Researcher: The target is a bacterial CYTH domain-containing protein: MTLKVNFECSKREKVVKNLELKVPLNDYEGCINELEKMSARFECELDQTDTYFRVSSGRLKLRQMADCSELIGYHRANDQSSRLSNYQIMPVSNPSILKQILKETLGVRGLVVKKRYLWLLDNTRIHLDFVKDLGQFIELETVMQHHSIQTATNEHNQIKRRLKICSITPVGESYIDLLIDGFSR

The starting minibinder is: MDQETIRAFQRWALANYGEITPADVYAFYLEFVEARDGREPDDEDERDARELNYAYLAAWPSIH

Predicted structure:
């Protein structure tokens, strides 16, 4: 039985503290086997279409999913940021009309289309992403506790070791940057 | 676990700590149960704490 919650004490603007990593996913079946061995929980499959609009500051995108759409505004954090401060998410009831308005007034920067498999372990979200025109990736997002950056770091590093991704060079670029500008290696 | 228990936990946690992040939920829920019932948490309480932890983690904002 899957519980549903909302964040009752906060508006949509939040200070987010995560340890984050993105690497190429080279062995999907091996990754699944390791997730099951560590008793990670498969939560859901998400189909996400992110339309990025041209803006003079920060980033603005409309995320469309099967059951909901969101307008997301934010400024980009560091490549391996342990925090992402200052973003806002607004639910959107009519994404088609909003998309047309923003497309015609701002223009579209680009599109990221992906299928995401969400796995959970302790305080870490594990994303197995299949990104159209780009490839497959693993993202880790380990939520940091108030007093315990070392606990979060230890968890984050243990998961990296068990997934056997410690030797893989991280990808610092976002998916939209990779799609537009290519890999800068 | 039922919605009334979830609401009671949320009220208790906000009153005692001011906010709830996914990383706090497991420990806060066990503390809540101990305060409510006057006994140490049992295996069912630990399962409930993990279920609630994962519900918060799944709902945690992710813009990537």
């Amino acid at each position: 039985m899957t519980l549903k919650v909302n964040f009752e004490c906060s508006k949509r603007e939040k200070v987010v503290k995560n340890l984050e990593l993105k690497v190429p996913l080279n062995d999907y079946e091996g990754c699944i086997n390791e997730l099951e061995k560590m008793s990670a929980r498969f939560e859901c499959e998400l189909d996400q279409t992110d339309t990025y609009f041209r803006v003079s500051s920060g980033r603005l995108k409309l995320r469309q999913m099967a059951d909901c759409s969101e307008l997301i505004g934010y400024h980009r954090a560091n490549d391996q940021s342990s925090r992402l401060s200052n973003y806002q998410i607004m639910p959107v009831s009519n994404p088609s009309i909003l998309k047309q308005i923003l497309k015609e007034t701002l223009g579209v920067r680009g599109l990221v289309v992906k299928k995401r498999y969400l796995w959970l372990l302790d305080n870490t979200r594990i994303h197995l992403d299949f990104v159209k025109d780009l490839g497959q990736f693993i993202e880790l997002e380990t939520v940091m506790q108030h007093h315990s950056i070392q606990t979060a770091t230890n968890e984050h590093n243990q998961i990296k070791r068990r997934l056997k991704i410690c030797s893989i060079t991280p990808v610092g670029e976002s998916y939209i940057d990779l799609l537009i500008d290519g890999f800068s290696r | 676990m039922d919605q009334e228990t979830i609401r009671a936990f949320q009220r208790w946690a906000l009153a005692n700590y001011g906010e709830i992040t996914p990383a706090d939920v497991y420990a806060f829920y066990l503390e809540f149960v101990e305060a409510r019932d006057g006994r140490e948490p049992d295996d069912e309480d630990e399962r409930d704490a993990r279920e609630l932890n994962y519900a918060y983690l799944a709902a945690w904002p992710s813009i990537h």

Modeller: All structures and effects discussed here are computed by a structural model and remain unverified by measurement.

Researcher: Could L57E with P61D weaken the binder's interaction with the target?

Modeller: Yes, it likely weakens it greatly, and the parent, our best design so far, stays. In the parent, Leu57 on helix 3 lies against the target's Leu120, Asn123, Thr124 and Arg125, while loop residue Pro61 touches the target's Phe7 and Tyr87. The variant has no reliable predicted placement. Burying carboxylates at these nonpolar contacts is probably costly, though either mutation could be responsible.

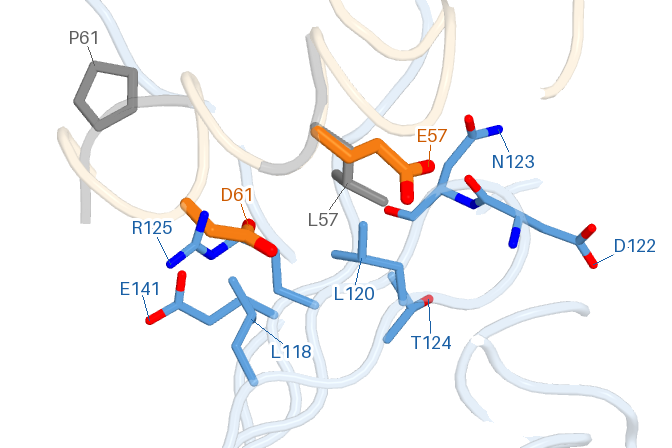
L57E and P61D laid onto the parent's pose near the target's Leu120, Asn123 and Arg125, with old side chains gray, new ones orange and target residues blue. Dashes in these pictures mark polar contacts in a single prediction; only those that persist from model to model count as bonds in the text.

Researcher: If we introduced Y54V and W60M, should we expect the binder to improve?

Modeller: No, expect a steep decline. Tyr54 on helix 3 covers the target's Arg41, Leu120, Leu121 and Asp122 and hydrogen-bonds to the Asp122 backbone. Valine reaches only Arg41, and the neighbouring salt bridges, from the binder's Arg50 to Asp122 and Glu51 to Arg41, disappear. In the loop, Met60 keeps tryptophan's contacts with the target's Phe7 and Val143 and adds Arg125, but loses Val16 and a hydrogen bond to Asn18. This variant cannot apportion the damage.

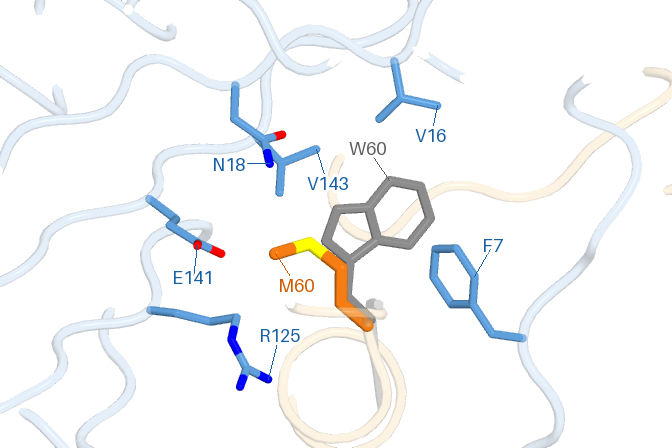
W60M beside the target's Phe7, Val16, Asn18, Arg125 and Val143.

Researcher: What is the expected binding outcome of A23S with Y56F, relative to the parent?

Modeller: Likely impaired. On helix 2, Ala23 touches the target's Gln145, whereas serine touches Asn123. On helix 3, Phe56 lacks tyrosine's hydroxyl but still rests on the target's Val5 and Phe7. These small shifts do not clearly explain the decline.

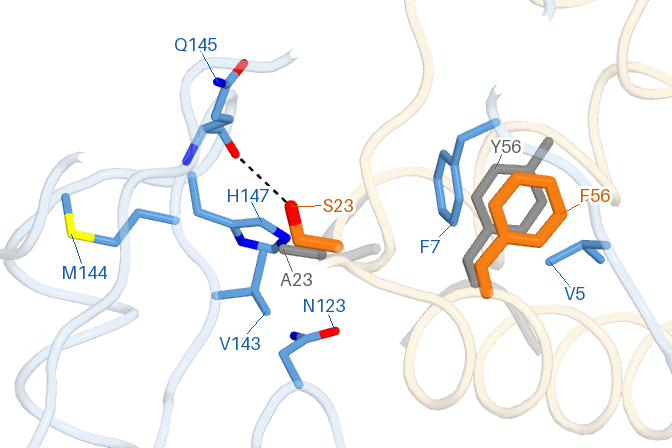
A23S and Y56F with the target's Val5, Phe7, Asn123 and Gln145.

Researcher: What do E51P and L57R do to affinity?

Modeller: They are predicted to lower it sharply, leaving no dependable bound arrangement. Proline cannot make Glu51's salt bridge to the target's Arg41 and may distort helix 3. Arginine at 57 would bring a positive charge to where leucine meets the target's Leu120 and Arg125. Both charges have now fared badly there, although each came with another mutation.

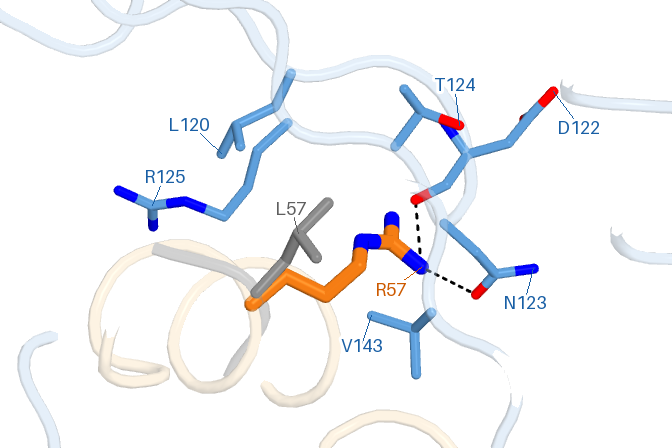
L57R near the target's Leu120, Asn123, Thr124 and Arg125.

Researcher: If the parent acquires A55F and I63V, which way would binding move?

Modeller: Probably nowhere, so the parent stays. On helix 3, Phe55 extends alanine's contact with the target's Leu3 to Lys4 and Val5. In the terminal loop, Val63 loses isoleucine's reach to the target's Ile72 but keeps Tyr74, Leu84, Tyr87 and the backbone hydrogen bonds to Lys61 and Arg63. Elsewhere, hydrogen bonds are both gained and lost. The nonpolar substitutions may each be tolerated, or may offset one another.

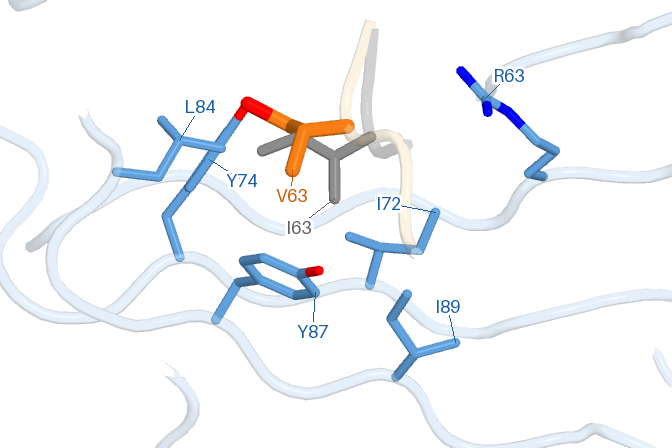
I63V among the target's Ile72, Tyr74, Leu84 and Tyr87.

Researcher: Could A58D with A59F weaken the interaction?

Modeller: Yes, it likely does. Both sit at the end of helix 3. Ala58 lies against the target's Glu43, so aspartate puts like charges together, a plausible penalty. Phe59 touches the target's Phe7 as alanine did, but the binder's Trp60 loses that contact, perhaps through crowding.

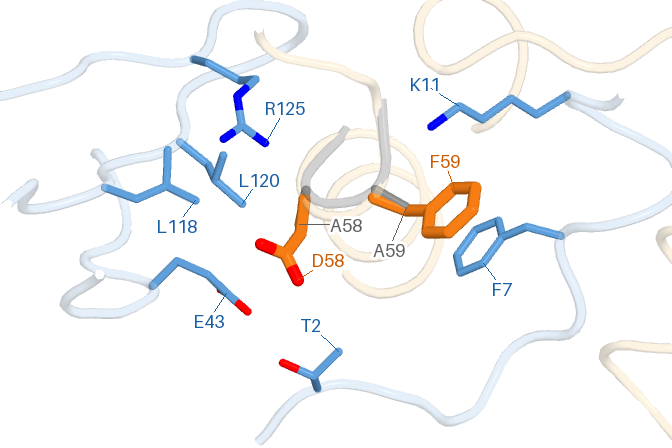
A58D and A59F near the target's Phe7, Glu43 and Arg125.

Researcher: Should we expect A8E with D42T to improve the binder?

Modeller: No, expect no meaningful change, and neither is kept. Position 8 on helix 1 and position 42 in a loop make no lasting contact with the target before or after, which probably explains why altering their charge matters little.

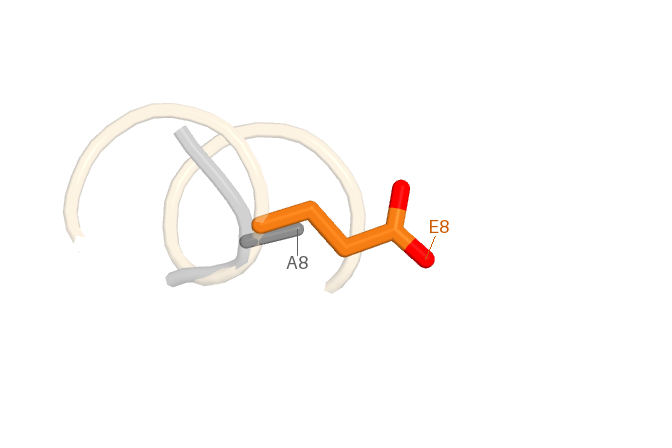
A8E, with no target residue close enough to be drawn.

Researcher: How should A59L with I63E compare with the parent?

Modeller: Binding is likely impaired. Leu59 touches the target's Val5 in place of Phe7. Glu63 gains a salt bridge to the target's Arg76 and a hydrogen bond to Tyr74, but gives up Ile72 and Leu84 and approaches the negative Glu20. The new polar contacts may not repay that repulsion and lost packing, though Leu59 could contribute too.

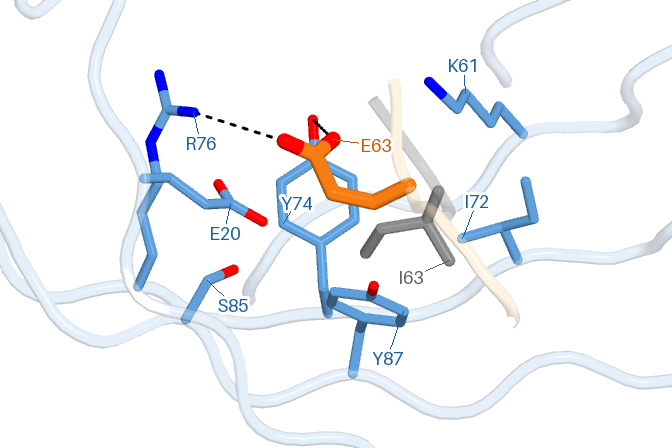
I63E near the target's Glu20, Ile72, Tyr74 and Arg76.

Researcher: What do Q10L and L57F do to affinity?

Modeller: Predicted affinity falls a long way. Position 10 on helix 1 only grazes the target's Asn6 either way. Phe57 keeps most of leucine's partners but trades the target's Thr124 for Val143, while the binder's Asn53 and Ala58 lose their hydrogen bonds to the target's Asp122 and Arg125. I infer that this site is selective for shape as well as nonpolar character.

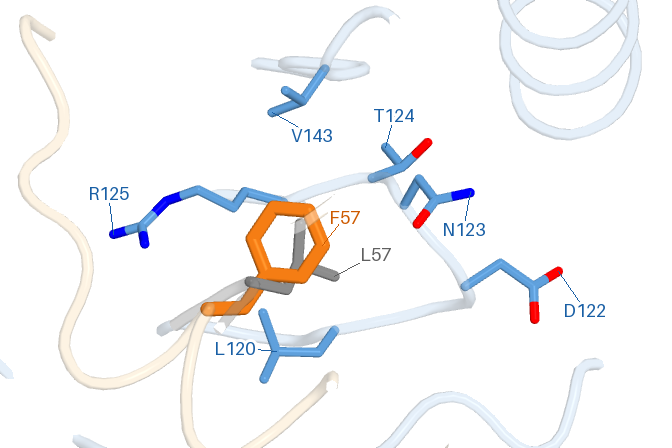
L57F beside the target's Leu120, Thr124, Arg125 and Val143.

Researcher: Suppose the parent acquires L14I and W60M. Which way would binding move?

Modeller: Upward, most likely, and this variant becomes the parent. On helix 1, Leu14 only brushes the target's Cys9, and isoleucine has no steady contact. Met60 gives up the target's Phe7 and Asn18, keeps Val16 and Val143, and settles against Arg125. The backbones of Met60 and Pro61 now hydrogen-bond to Arg125, although the binder's Ala58 and Ser62 each lose a hydrogen bond. Flexible methionine may let the loop fit better, but an indirect effect of Ile14 is possible. This also points to Y54V as the likelier cause of the earlier decline with W60M.

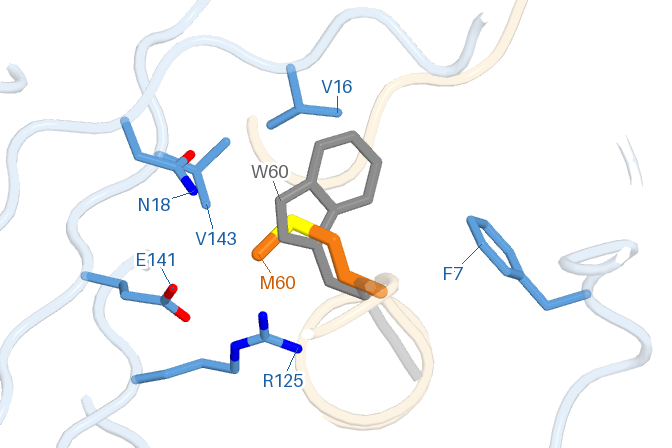
W60M with the target's Phe7, Val16, Asn18, Arg125 and Val143.

Researcher: Could A58W with A59V weaken the interaction?

Modeller: Yes, probably severely. Trp58 extends beyond the target's Glu43 to Cys44, Leu46 and Leu118, and Val59 presses on Phe7, which alanine only skims in this parent. The added contacts do not explain the drop. Tryptophan may be too bulky here, or valine's branching may strain the helix.

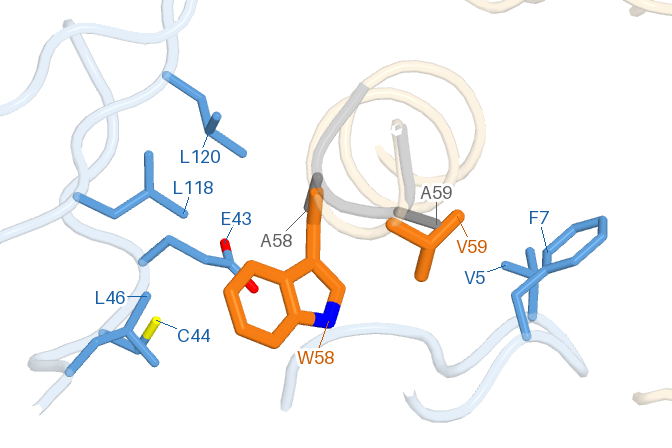
A58W and A59V near the target's Phe7, Glu43, Cys44, Leu46 and Leu118.

Researcher: If we introduced N53P and I63R, should we expect improvement?

Modeller: No, expect a large decline. Proline in helix 3 removes Asn53's hydrogen bonds to the target's Asp122 backbone and Asn123. The binder's Arg50 salt bridge and some Tyr54 packing go too, suggesting a disturbed helix. At binder position 63, arginine pairs with the target's Glu20 but nears Arg76 and loses Ile72 and Leu84. With both charges nearby on the target, either charge at 63 meets a repelling neighbour.

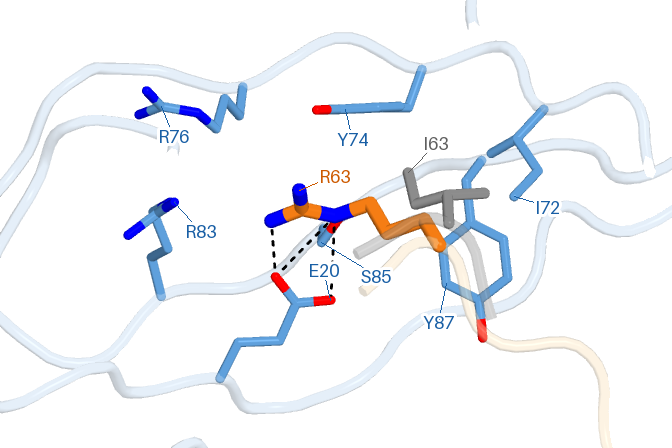
I63R near the target's Glu20, Ile72, Tyr74 and Arg76.

Researcher: What is the expected outcome of A23M with H64R?

Modeller: Binding is likely much impaired. Met23 trades the target's Val143 for His146, including a backbone hydrogen bond. At the binder's terminus, His64 hydrogen-bonds to the target's Glu20, whereas arginine forms salt bridges with Glu20 and Glu139 but approaches Lys22. The binder's Met60 loses its packing on Arg125, and Ser62 its backbone bond to the target's Arg63. The longer side chain may unsettle the loop, though Met23 could share the blame.

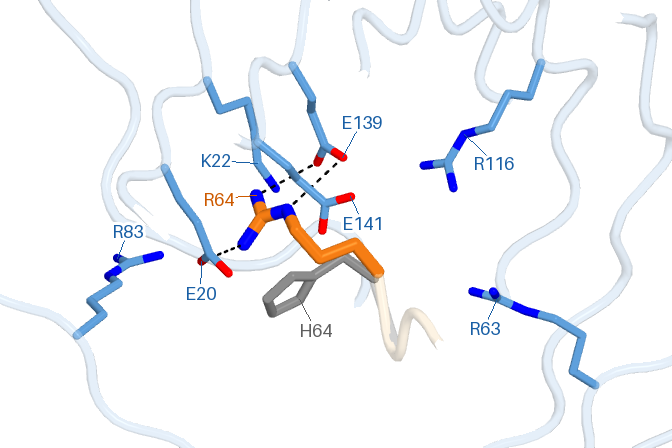
H64R among the target's Glu20, Lys22, Glu139 and Glu141.

Researcher: What do R50Y and A55V do to affinity?

Modeller: They should lower it substantially. Tyr50 loses arginine's salt bridge to the target's Asp122 and hardly reaches Arg41. Val55 keeps the target's Leu3 and adds Val5. Since a variant with the larger Phe55 holds level, the lost bridge is the likelier cause, although valine also suits helices poorly.

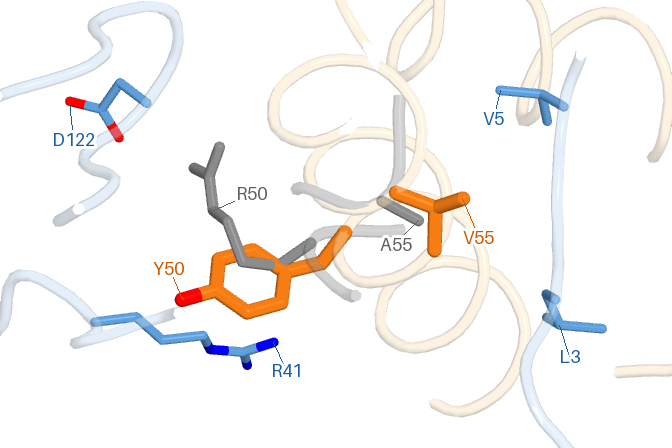
A55V and R50Y with the target's Leu3, Val5, Arg41 and Asp122.

Researcher: If the parent acquires A23D and E51D, where would binding go?

Modeller: Upward, most likely, and both are kept. Ala23 touches the target's Val143 and Gln145. Asp23 adds Asn123, His146 and His147, and hydrogen-bonds to the backbone of Gln145, His146 and His147. A short carboxylate is well suited to accepting such bonds from a loop. Asp51 preserves the salt bridge to the target's Arg41. The contacts point to Asp23 as the main contributor, but no variant separates the two.

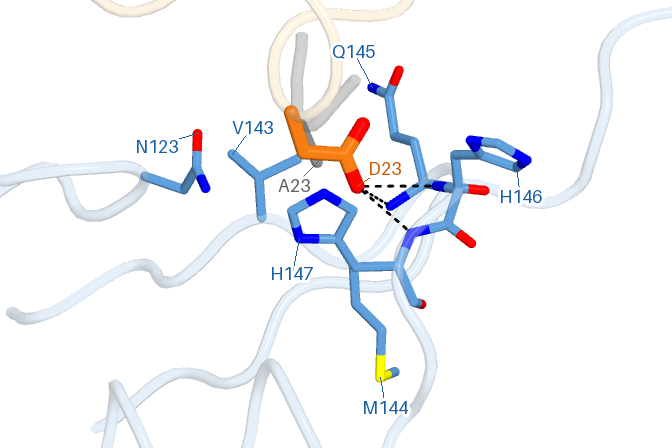
A23D beside the target's Asn123, Val143, Gln145, His146 and His147.

Researcher: Which design is best overall?

Modeller: That variant, which carries L14I, A23D, E51D and W60M and is predicted to bind better than the start: MDQETIRAFQRWAIANYGEITPDDVYAFYLEFVEARDGREPDDEDERDARDLNYAYLAAMPSIH

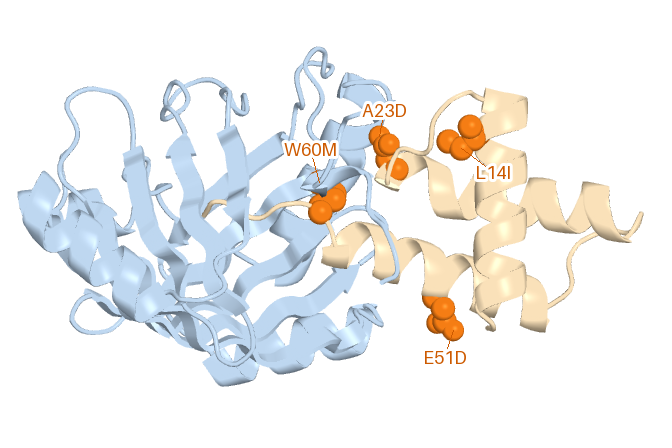
The whole final complex, with the target pale blue, the binder pale orange and side chains that differ from the start as orange spheres.

Researcher: What does this target want from a binder?

Modeller: Mutations come in pairs, so individual preferences are inferred. On helix 3, the predictions favor Tyr54 and Leu57 against the target's stretch from Leu120 to Arg125, supported by Asn53's hydrogen bond, Arg50 opposite Asp122 and an acid at 51 opposite Arg41. On helix 2, they favor Asp23 against the target's Gln145 to His147 loop. In the binder's tail, they favor Met60 and Pro61 by Arg125, a branched nonpolar residue at 63 against Tyr74 and Tyr87, and His64 by Glu20.

They disfavor charge at 57 or 63, an aromatic ring at 57, a small residue at 54, proline at 51 or 53, and replacing the alanines at 58 and 59. Extra contacts or salt bridges alone are no guarantee of stronger predicted binding, especially where a like charge sits nearby.